Designing an antibody Fv against a Spiroplasma GGDEF domain-containing protein

Target sequence: MMDNNTLLLIDKNYRGNLNVSLLVIRKIVSYALRDMTEQFFADQIKCRIYEDNFLHIFVSGKVLQAENLPVLAQELYDAIKKELDYTLKIKPKNININFHH

Starting Fv: VH: QVQLQESGPGLVKPSETLSLTCAVSGYSVTGGYYWGWIRQPPGKGLEWIGSIDNAEDTDYNPSLKSRVTISVDTSKNQFSLKLSSVTAADTAVYYCAGIGRYLFAFDNWGQGTLVTVSS VL: QSVLTQPPSVSAAPGQKVTISCSGSSSNVGLLAVSWYQQLPGTAPKLLIYDNSKRPSGIPDRFSGSKSGTSATLGITGLQTGDEADYYCGTDDSKGAAVFGGGTKLEIK

Predicted structure:
Amino acid sequence: MMDNNTLLLIDKNYRGNLNVSLLVIRKIVSYALRDMTEQFFADQIKCRIYEDNFLHIFVSGKVLQAENLPVLAQELYDAIKKELDYTLKIKPKNININFHH
Amino acid sequence: QVQLQESGPGLVKPSETLSLTCAVSGYSVTGGYYWGWIRQPPGKGLEWIGSIDNAEDTDYNPSLKSRVTISVDTSKNQFSLKLSSVTAADTAVYYCAGIGRYLFAFDNWGQGTLVTVSS
Amino acid sequence: QSVLTQPPSVSAAPGQKVTISCSGSSSNVGLLAVSWYQQLPGTAPKLLIYDNSKRPSGIPDRFSGSKSGTSATLGITGLQTGDEADYYCGTDDSKGAAVFGGGTKLEIK
């Protein structure tokens, strides 16, 4: 959403820097939610880098089936966090989940 | 299950615009897939052209980006490719494909359509 | 001049096994999940392996994948004449571009 070509530094060593685009991050976030499509339909995923390399993720979408929105939000948060850790070994500074109808 | 089918002219004249459409069935084009175009010159390998998602964010192969436009038509459940200023080097089988079930993997492909660039 | 390097061809007899290599860099194969595609003559590519080593439903377990460092490998055991095809590795690079290997032609002799 924000400039997808913006780069996030994910590893720094003596050989140089390893960066990844926000487009890659957004793909990972979208994938993280793949098993929750009966409960939640994500229609917007935004990624931003604030300050010195802090990753913020904003997900907006429709609740399709859930009795407890705070529990659903926590499940979405945990899924995104887990997939980013698995794929890139990174921790976002913030993940914001917004529900709309 | 998701099915993809390419359509468009099989013959395009040099300097004109190659225009192809991919019809999506069994899934909404706005449903969260990355929809891509990949081409294969006869006897050669696969080359990714570009992709578009449900937010209409595009991502193009840097070597082609000045000539490529990918767009979505939600009313027809289709996405499309325009490649401008074509030459004989653009002769290829053009595939539409989707990334949906598996991260970074094209898990659905159309059958492909040959486009020949010739006078 | 594919971004990922594969041998141009491999061959083996029916019933044998082969491996196909895919060499990339720290910004693609070394970073992001590798997929493998089978392209039978005259057909579209078909996904065989995703996430380095996982098989989609319907792909037999004689197809396997692995990754070490910046190199990935497709393994095929129990070779059948129907396995004669071109095989491609693919992944995203760190900027989000999809990249493919040059393809490997498998001949069954």

The site on this GGDEF domain-containing protein centres on a helix bearing Leu23, Arg26, Lys27, Ile28, Ser30 and Tyr31, beside a strand from Leu18 to Ser21. Binder residues carry H: or L: for the heavy or light chain, target residues have no prefix, and numbering is sequential along each chain.

Nothing here is measured: all structures and outcomes are predictions. Each design is made from the current lead, initially the starting Fv, and only an improvement is carried forward.

How does H:Y102P/H:L103M/L:S94R fare against the current lead? H:Tyr102 grazes Tyr31, H:Leu103 rests on Ile28 and Tyr31, and L:Ser94 shares a backbone hydrogen bond with Ser21.

Result: It is predicted to fare about equally. H:Pro102 and H:Met103 keep the old contacts, the latter adding a backbone bond to Tyr31. L:Arg94 retains the Ser21 bond and lies against Asn19 and Val20, for no net gain.

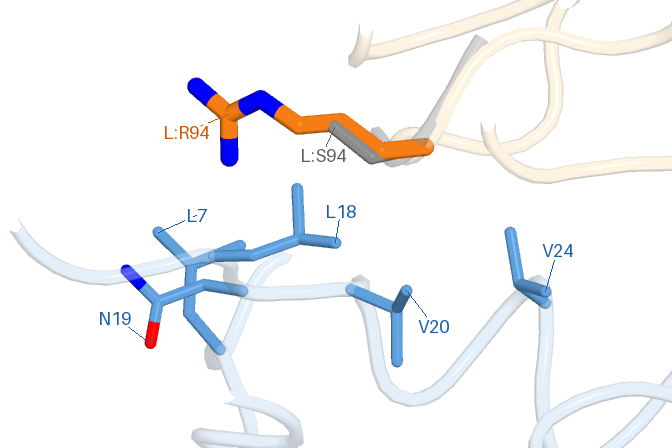
L:S94R beside Leu18, Asn19 and Val20, with the old side chain gray, the new one orange and target residues blue. These views use one predicted model apiece and draw its polar contacts as dashes; some don't hold up in repeat predictions, and the text doesn't count them.

How would H:R101H/L:D51E/L:S94L change engagement? H:Arg101 brushes Tyr31 and Arg34, L:Asp51 hydrogen-bonds to Tyr86, and L:Ser94 pairs with Ser21.

Result: Modelled engagement weakens. H:His101 only skims Tyr31, L:Glu51 bonds to Tyr31 instead of Tyr86, and L:Leu94 covers Leu18 through Val20, while L:Leu31 loses Leu88. No single mutation can be blamed.

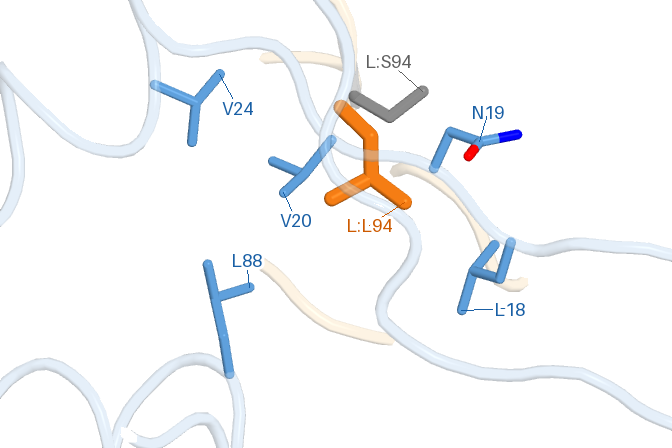
L:S94L with Leu18, Asn19, Val20 and Leu88.

Is H:L103S, replacing a leucine that lies against Ile28 and Tyr31, a good or bad idea for binding?

Result: Neither, really; predicted binding holds steady. H:Ser103 makes no lasting contact, but H:Tyr102 settles against Ser30, Arg34 and Thr37, which may compensate.

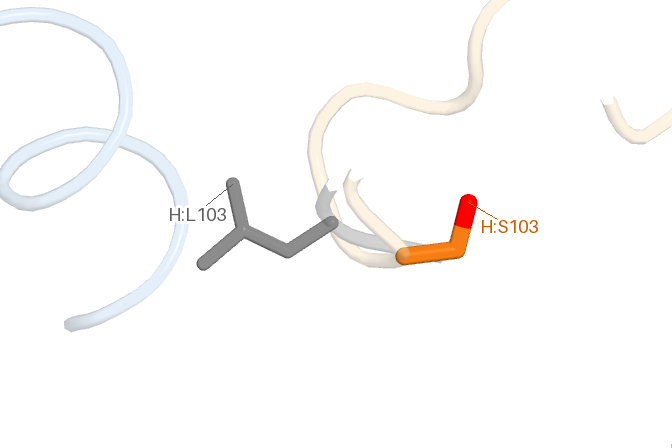
H:L103S, with the old binder laid onto the new pose.

How does H:F104V/L:S94L compare with the current lead? H:Phe104 leans on Lys27, and L:Ser94 bonds to the Ser21 backbone.

Result: It is predicted to fare worse. The pose shifts, H:Val104 meets Tyr31, L:Leu94 touches Leu18 and Val20, and H:Leu103 leaves Ile28. Both designs with L:Leu94 lose ground, although losing the aromatic ring could also explain this one.

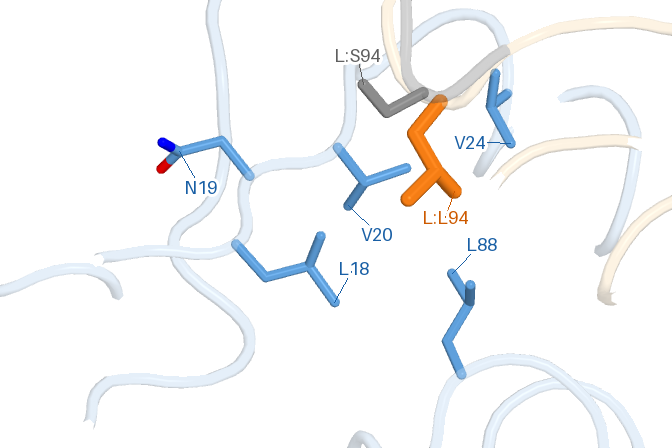
L:S94L near Leu18, Val20 and Val24.

What would H:Y34H do to engagement? The tyrosine contacts Leu23 and Lys27 and hydrogen-bonds to Arg26.

Result: Computed engagement is about unchanged. H:His34 stays against Lys27 and bonds to Ser30, apparently a fair exchange of polar contacts.

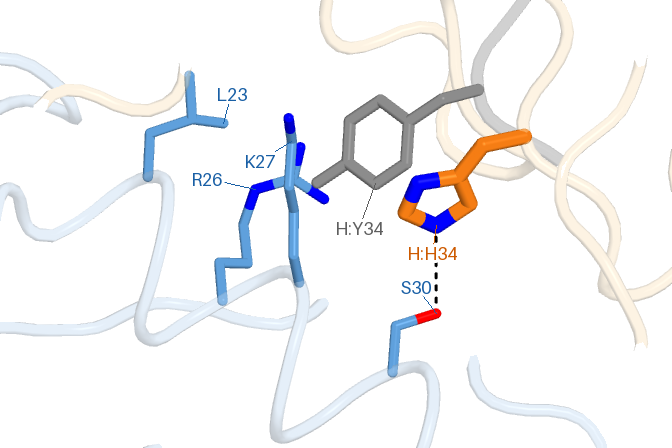
H:Y34H with Leu23, Arg26, Lys27 and Ser30.

Good idea or bad: H:D53Y/H:N54D? H:Asp53 forms a salt bridge with Arg26, while H:Asn54 just reaches Ala42 and Asp43.

Result: Neither; expected binding stays level. H:Tyr53 hydrogen-bonds to Ser30, and H:Asp54 grazes Asp43. The lost salt bridge seems dispensable, perhaps because H:Asp57 also pairs with Arg26.

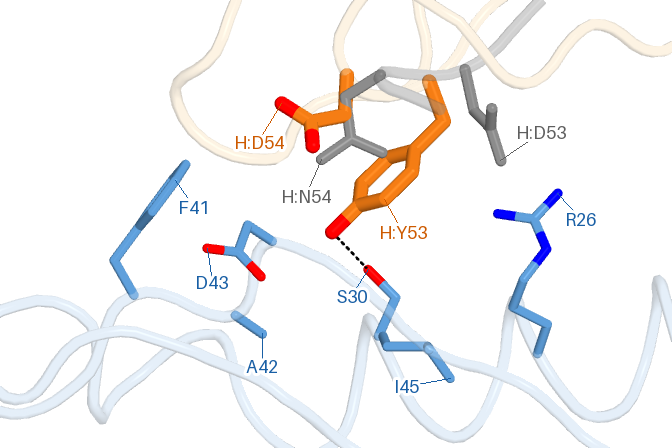
H:D53Y/H:N54D near Arg26, Ser30, Ala42 and Asp43.

How does L:S94N fare, replacing the serine whose backbone pairs with Ser21?

Result: It is predicted to fare better and becomes the current lead. L:Asn94 keeps the pairing, adds another backbone bond to Ser21, and rests against Asn19 while hydrogen-bonding to its backbone. An amide probably suits this strand's exposed polar groups better than the packing offered by arginine or leucine.

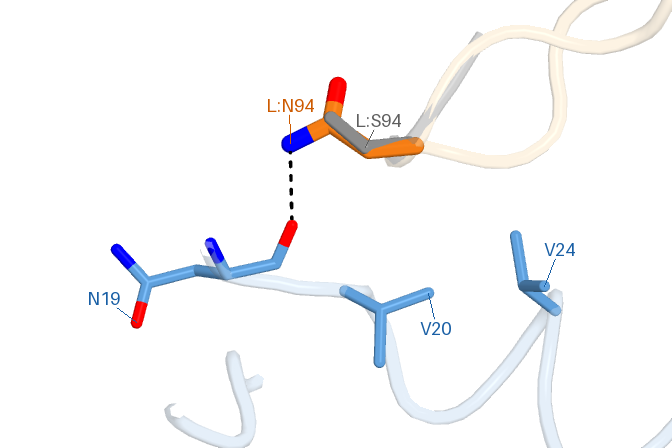
L:S94N beside Asn19, Val20 and Val24.

How would H:D53F/H:L103P/L:A98T alter engagement? H:Asp53 pairs with Arg26, H:Leu103 touches Tyr31, and L:Ala98 has no steady partner.

Result: Modelled engagement stays much the same. H:Phe53 skims Ser30, H:Pro103 keeps Tyr31, and L:Thr98 remains unengaged. Several Arg26 contacts disappear, possibly offset by H:Phe104 reaching Ile28.

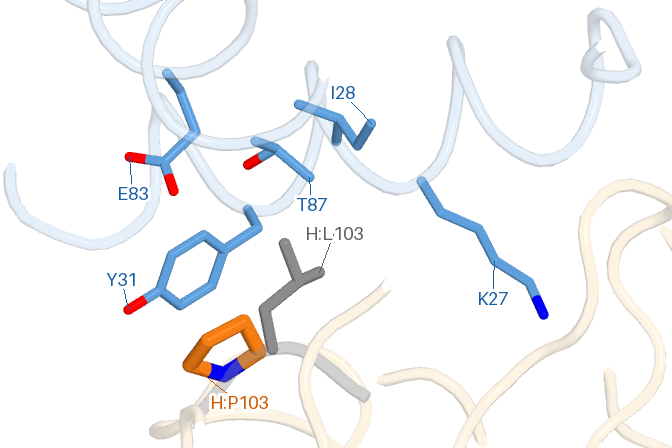
H:L103P with Lys27, Ile28 and Tyr31.

Is H:Y34D a good or bad idea? The tyrosine now bonds to Arg26 and lies against Lys27.

Result: Neither; predicted binding holds. H:Asp34 hardly reaches Lys27 and forms no salt bridge, so the ring appears expendable and the new charge unused.

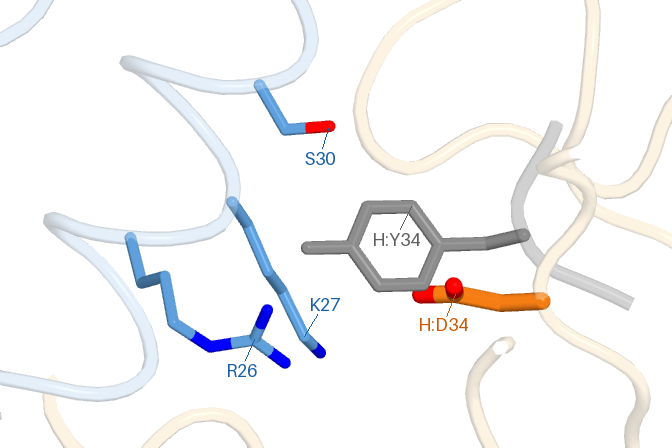
H:Y34D near Arg26, Lys27 and Ser30.

How does H:Y34D/H:D53Y/L:S27R fare? H:Tyr34 contacts Arg26 and Lys27, H:Asp53 pairs with Arg26, and L:Ser27 brushes Leu18.

Result: It does better in the prediction, and all three mutations enter the current lead. H:Asp34 takes over the Arg26 salt bridge from H:Asp53 and H:Asp57, and H:Tyr53 rests on Leu23. L:Arg27 lies along Leu18 and bonds to the Asn17 backbone. Both heavy-chain mutations appear in earlier neutral designs, so the gain may come from their combination, from L:Arg27, or both.

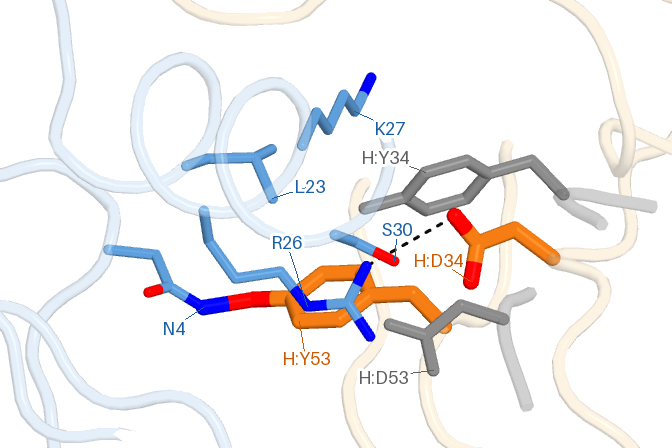
H:Y34D/H:D53Y with Leu23, Arg26, Lys27 and Ser30.

How would L:D92L change engagement? The aspartate forms a salt bridge with Lys27.

Result: Computed engagement strengthens, making this the current lead. L:Leu92 presses against Lys27, which gains a salt bridge with H:Asp34, while H:Tyr53 moves from Leu23 to Ser30. Lysine has a hydrocarbon stem and a charged tip, and this arrangement plausibly serves both.

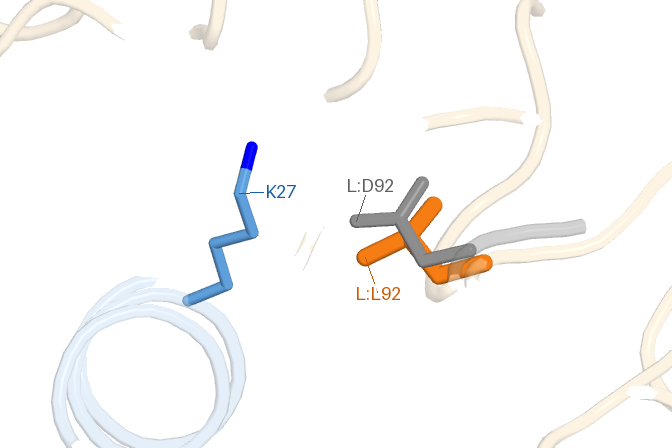
L:D92L beside Lys27.

Good or bad for binding: H:D34Y? The aspartate pairs with both Arg26 and Lys27.

Result: A bad idea, as predicted binding drops. H:Tyr34 touches Lys27 and bonds to Ser30, but both salt bridges go and L:Leu92 loses Lys27. The charge probably matters more now that L:Asp92 and H:Asp53 are gone.

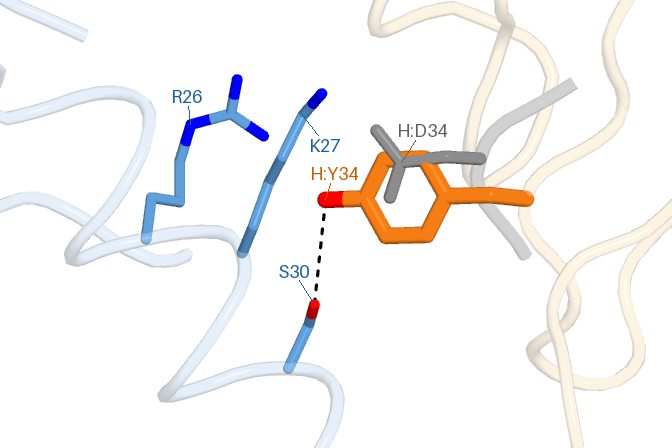
H:D34Y with Arg26, Lys27 and Ser30.

How does H:I99T/H:G100D compare? H:Ile99 has no stable target contact, and H:Gly100 only grazes Tyr31 and Arg34.

Result: It is predicted to fare better and becomes the current lead. Neither new residue holds the target, so the effect is presumably indirect, through the shape of CDR-H3. The pose shifts: H:Arg101 meets Phe41 and bonds through its backbone to Ser30, H:Tyr53 returns to Leu23, and H:Asp34 releases Arg26 but keeps Lys27.

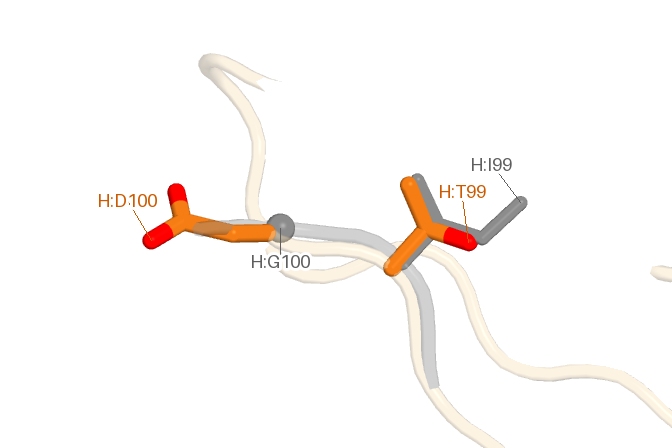
H:I99T/H:G100D, with the old binder laid onto the new pose.

What would H:D34Y do to engagement in this pose, where the aspartate pairs with Lys27 alone?

Result: Modelled engagement weakens sharply. H:Tyr34 lies against Lys27 but cannot balance its charge, the likely cause. Packing against Leu23, Phe41 and Ile28 also suffers elsewhere.

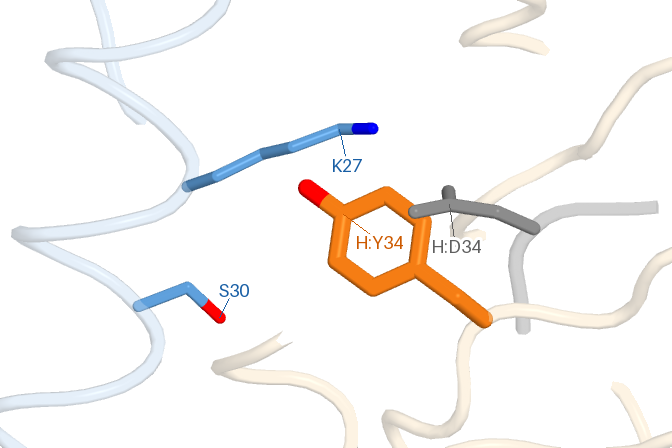
H:D34Y beside Lys27 and Ser30.

Is H:D34T/L:R27Y/L:D51Y a good or bad idea? H:Asp34 pairs with Lys27, L:Arg27 rests on Leu18, and L:Asp51 touches and hydrogen-bonds to Tyr31.

Result: A bad idea; expected binding falls steeply. H:Thr34 scarcely reaches Lys27, L:Tyr27 keeps Leu18, and L:Tyr51 leans on Tyr31 while bonding to Glu83. The heavy-chain contacts with Leu23 and Phe41 vanish again, suggesting that the lost aspartate contributes, though the other mutations may too.

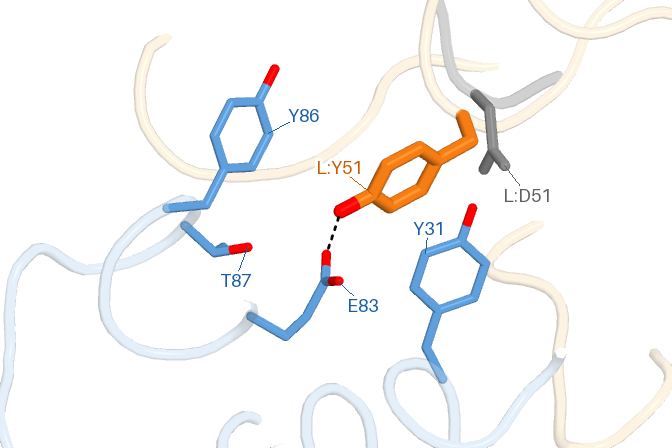
L:D51Y with Tyr31, Glu83, Tyr86 and Thr87.

The best design overall carries H:Y34D/H:D53Y/H:I99T/H:G100D/L:S27R/L:D92L/L:S94N. It is predicted to be far better than the start, with a confidently modelled interface.

Final Fv: VH: QVQLQESGPGLVKPSETLSLTCAVSGYSVTGGYDWGWIRQPPGKGLEWIGSIYNAEDTDYNPSLKSRVTISVDTSKNQFSLKLSSVTAADTAVYYCAGTDRYLFAFDNWGQGTLVTVSS VL: QSVLTQPPSVSAAPGQKVTISCSGSSRNVGLLAVSWYQQLPGTAPKLLIYDNSKRPSGIPDRFSGSKSGTSATLGITGLQTGDEADYYCGTLDNKGAAVFGGGTKLEIK

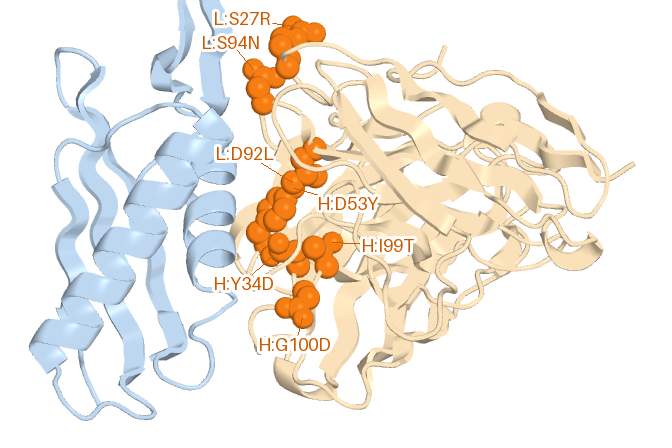
The final complex, with the target pale blue, the binder pale orange and the mutated side chains as orange spheres.

What does this target want from a binder? The predictions favor surrounding Lys27 with an acid, H:Asp34, and the packing side chains of L:Leu92, H:Tyr53 and H:Phe104, while H:Asp57 pairs with Arg26. Along the strand, they favor the amide of L:Asn94 for the Asn19 backbone, with backbone bonds to Ser21 and the long L:Arg27 against Leu18.

In the favored pose, reached with H:Thr99 and H:Asp100 together, H:Arg101 meets Phe41, the H:Tyr102 ring covers Leu33, Arg34 and Thr37, and L:Asp51 bonds to Tyr31. H:Leu103 appears tolerant of substitution in the earlier designs.

Above all, the predictions argue against removing H:Asp34 once it is the only acid paired with Lys27. With less certainty, they also disfavor leucine at L:94 and valine at H:104, which are only tried alongside other mutations.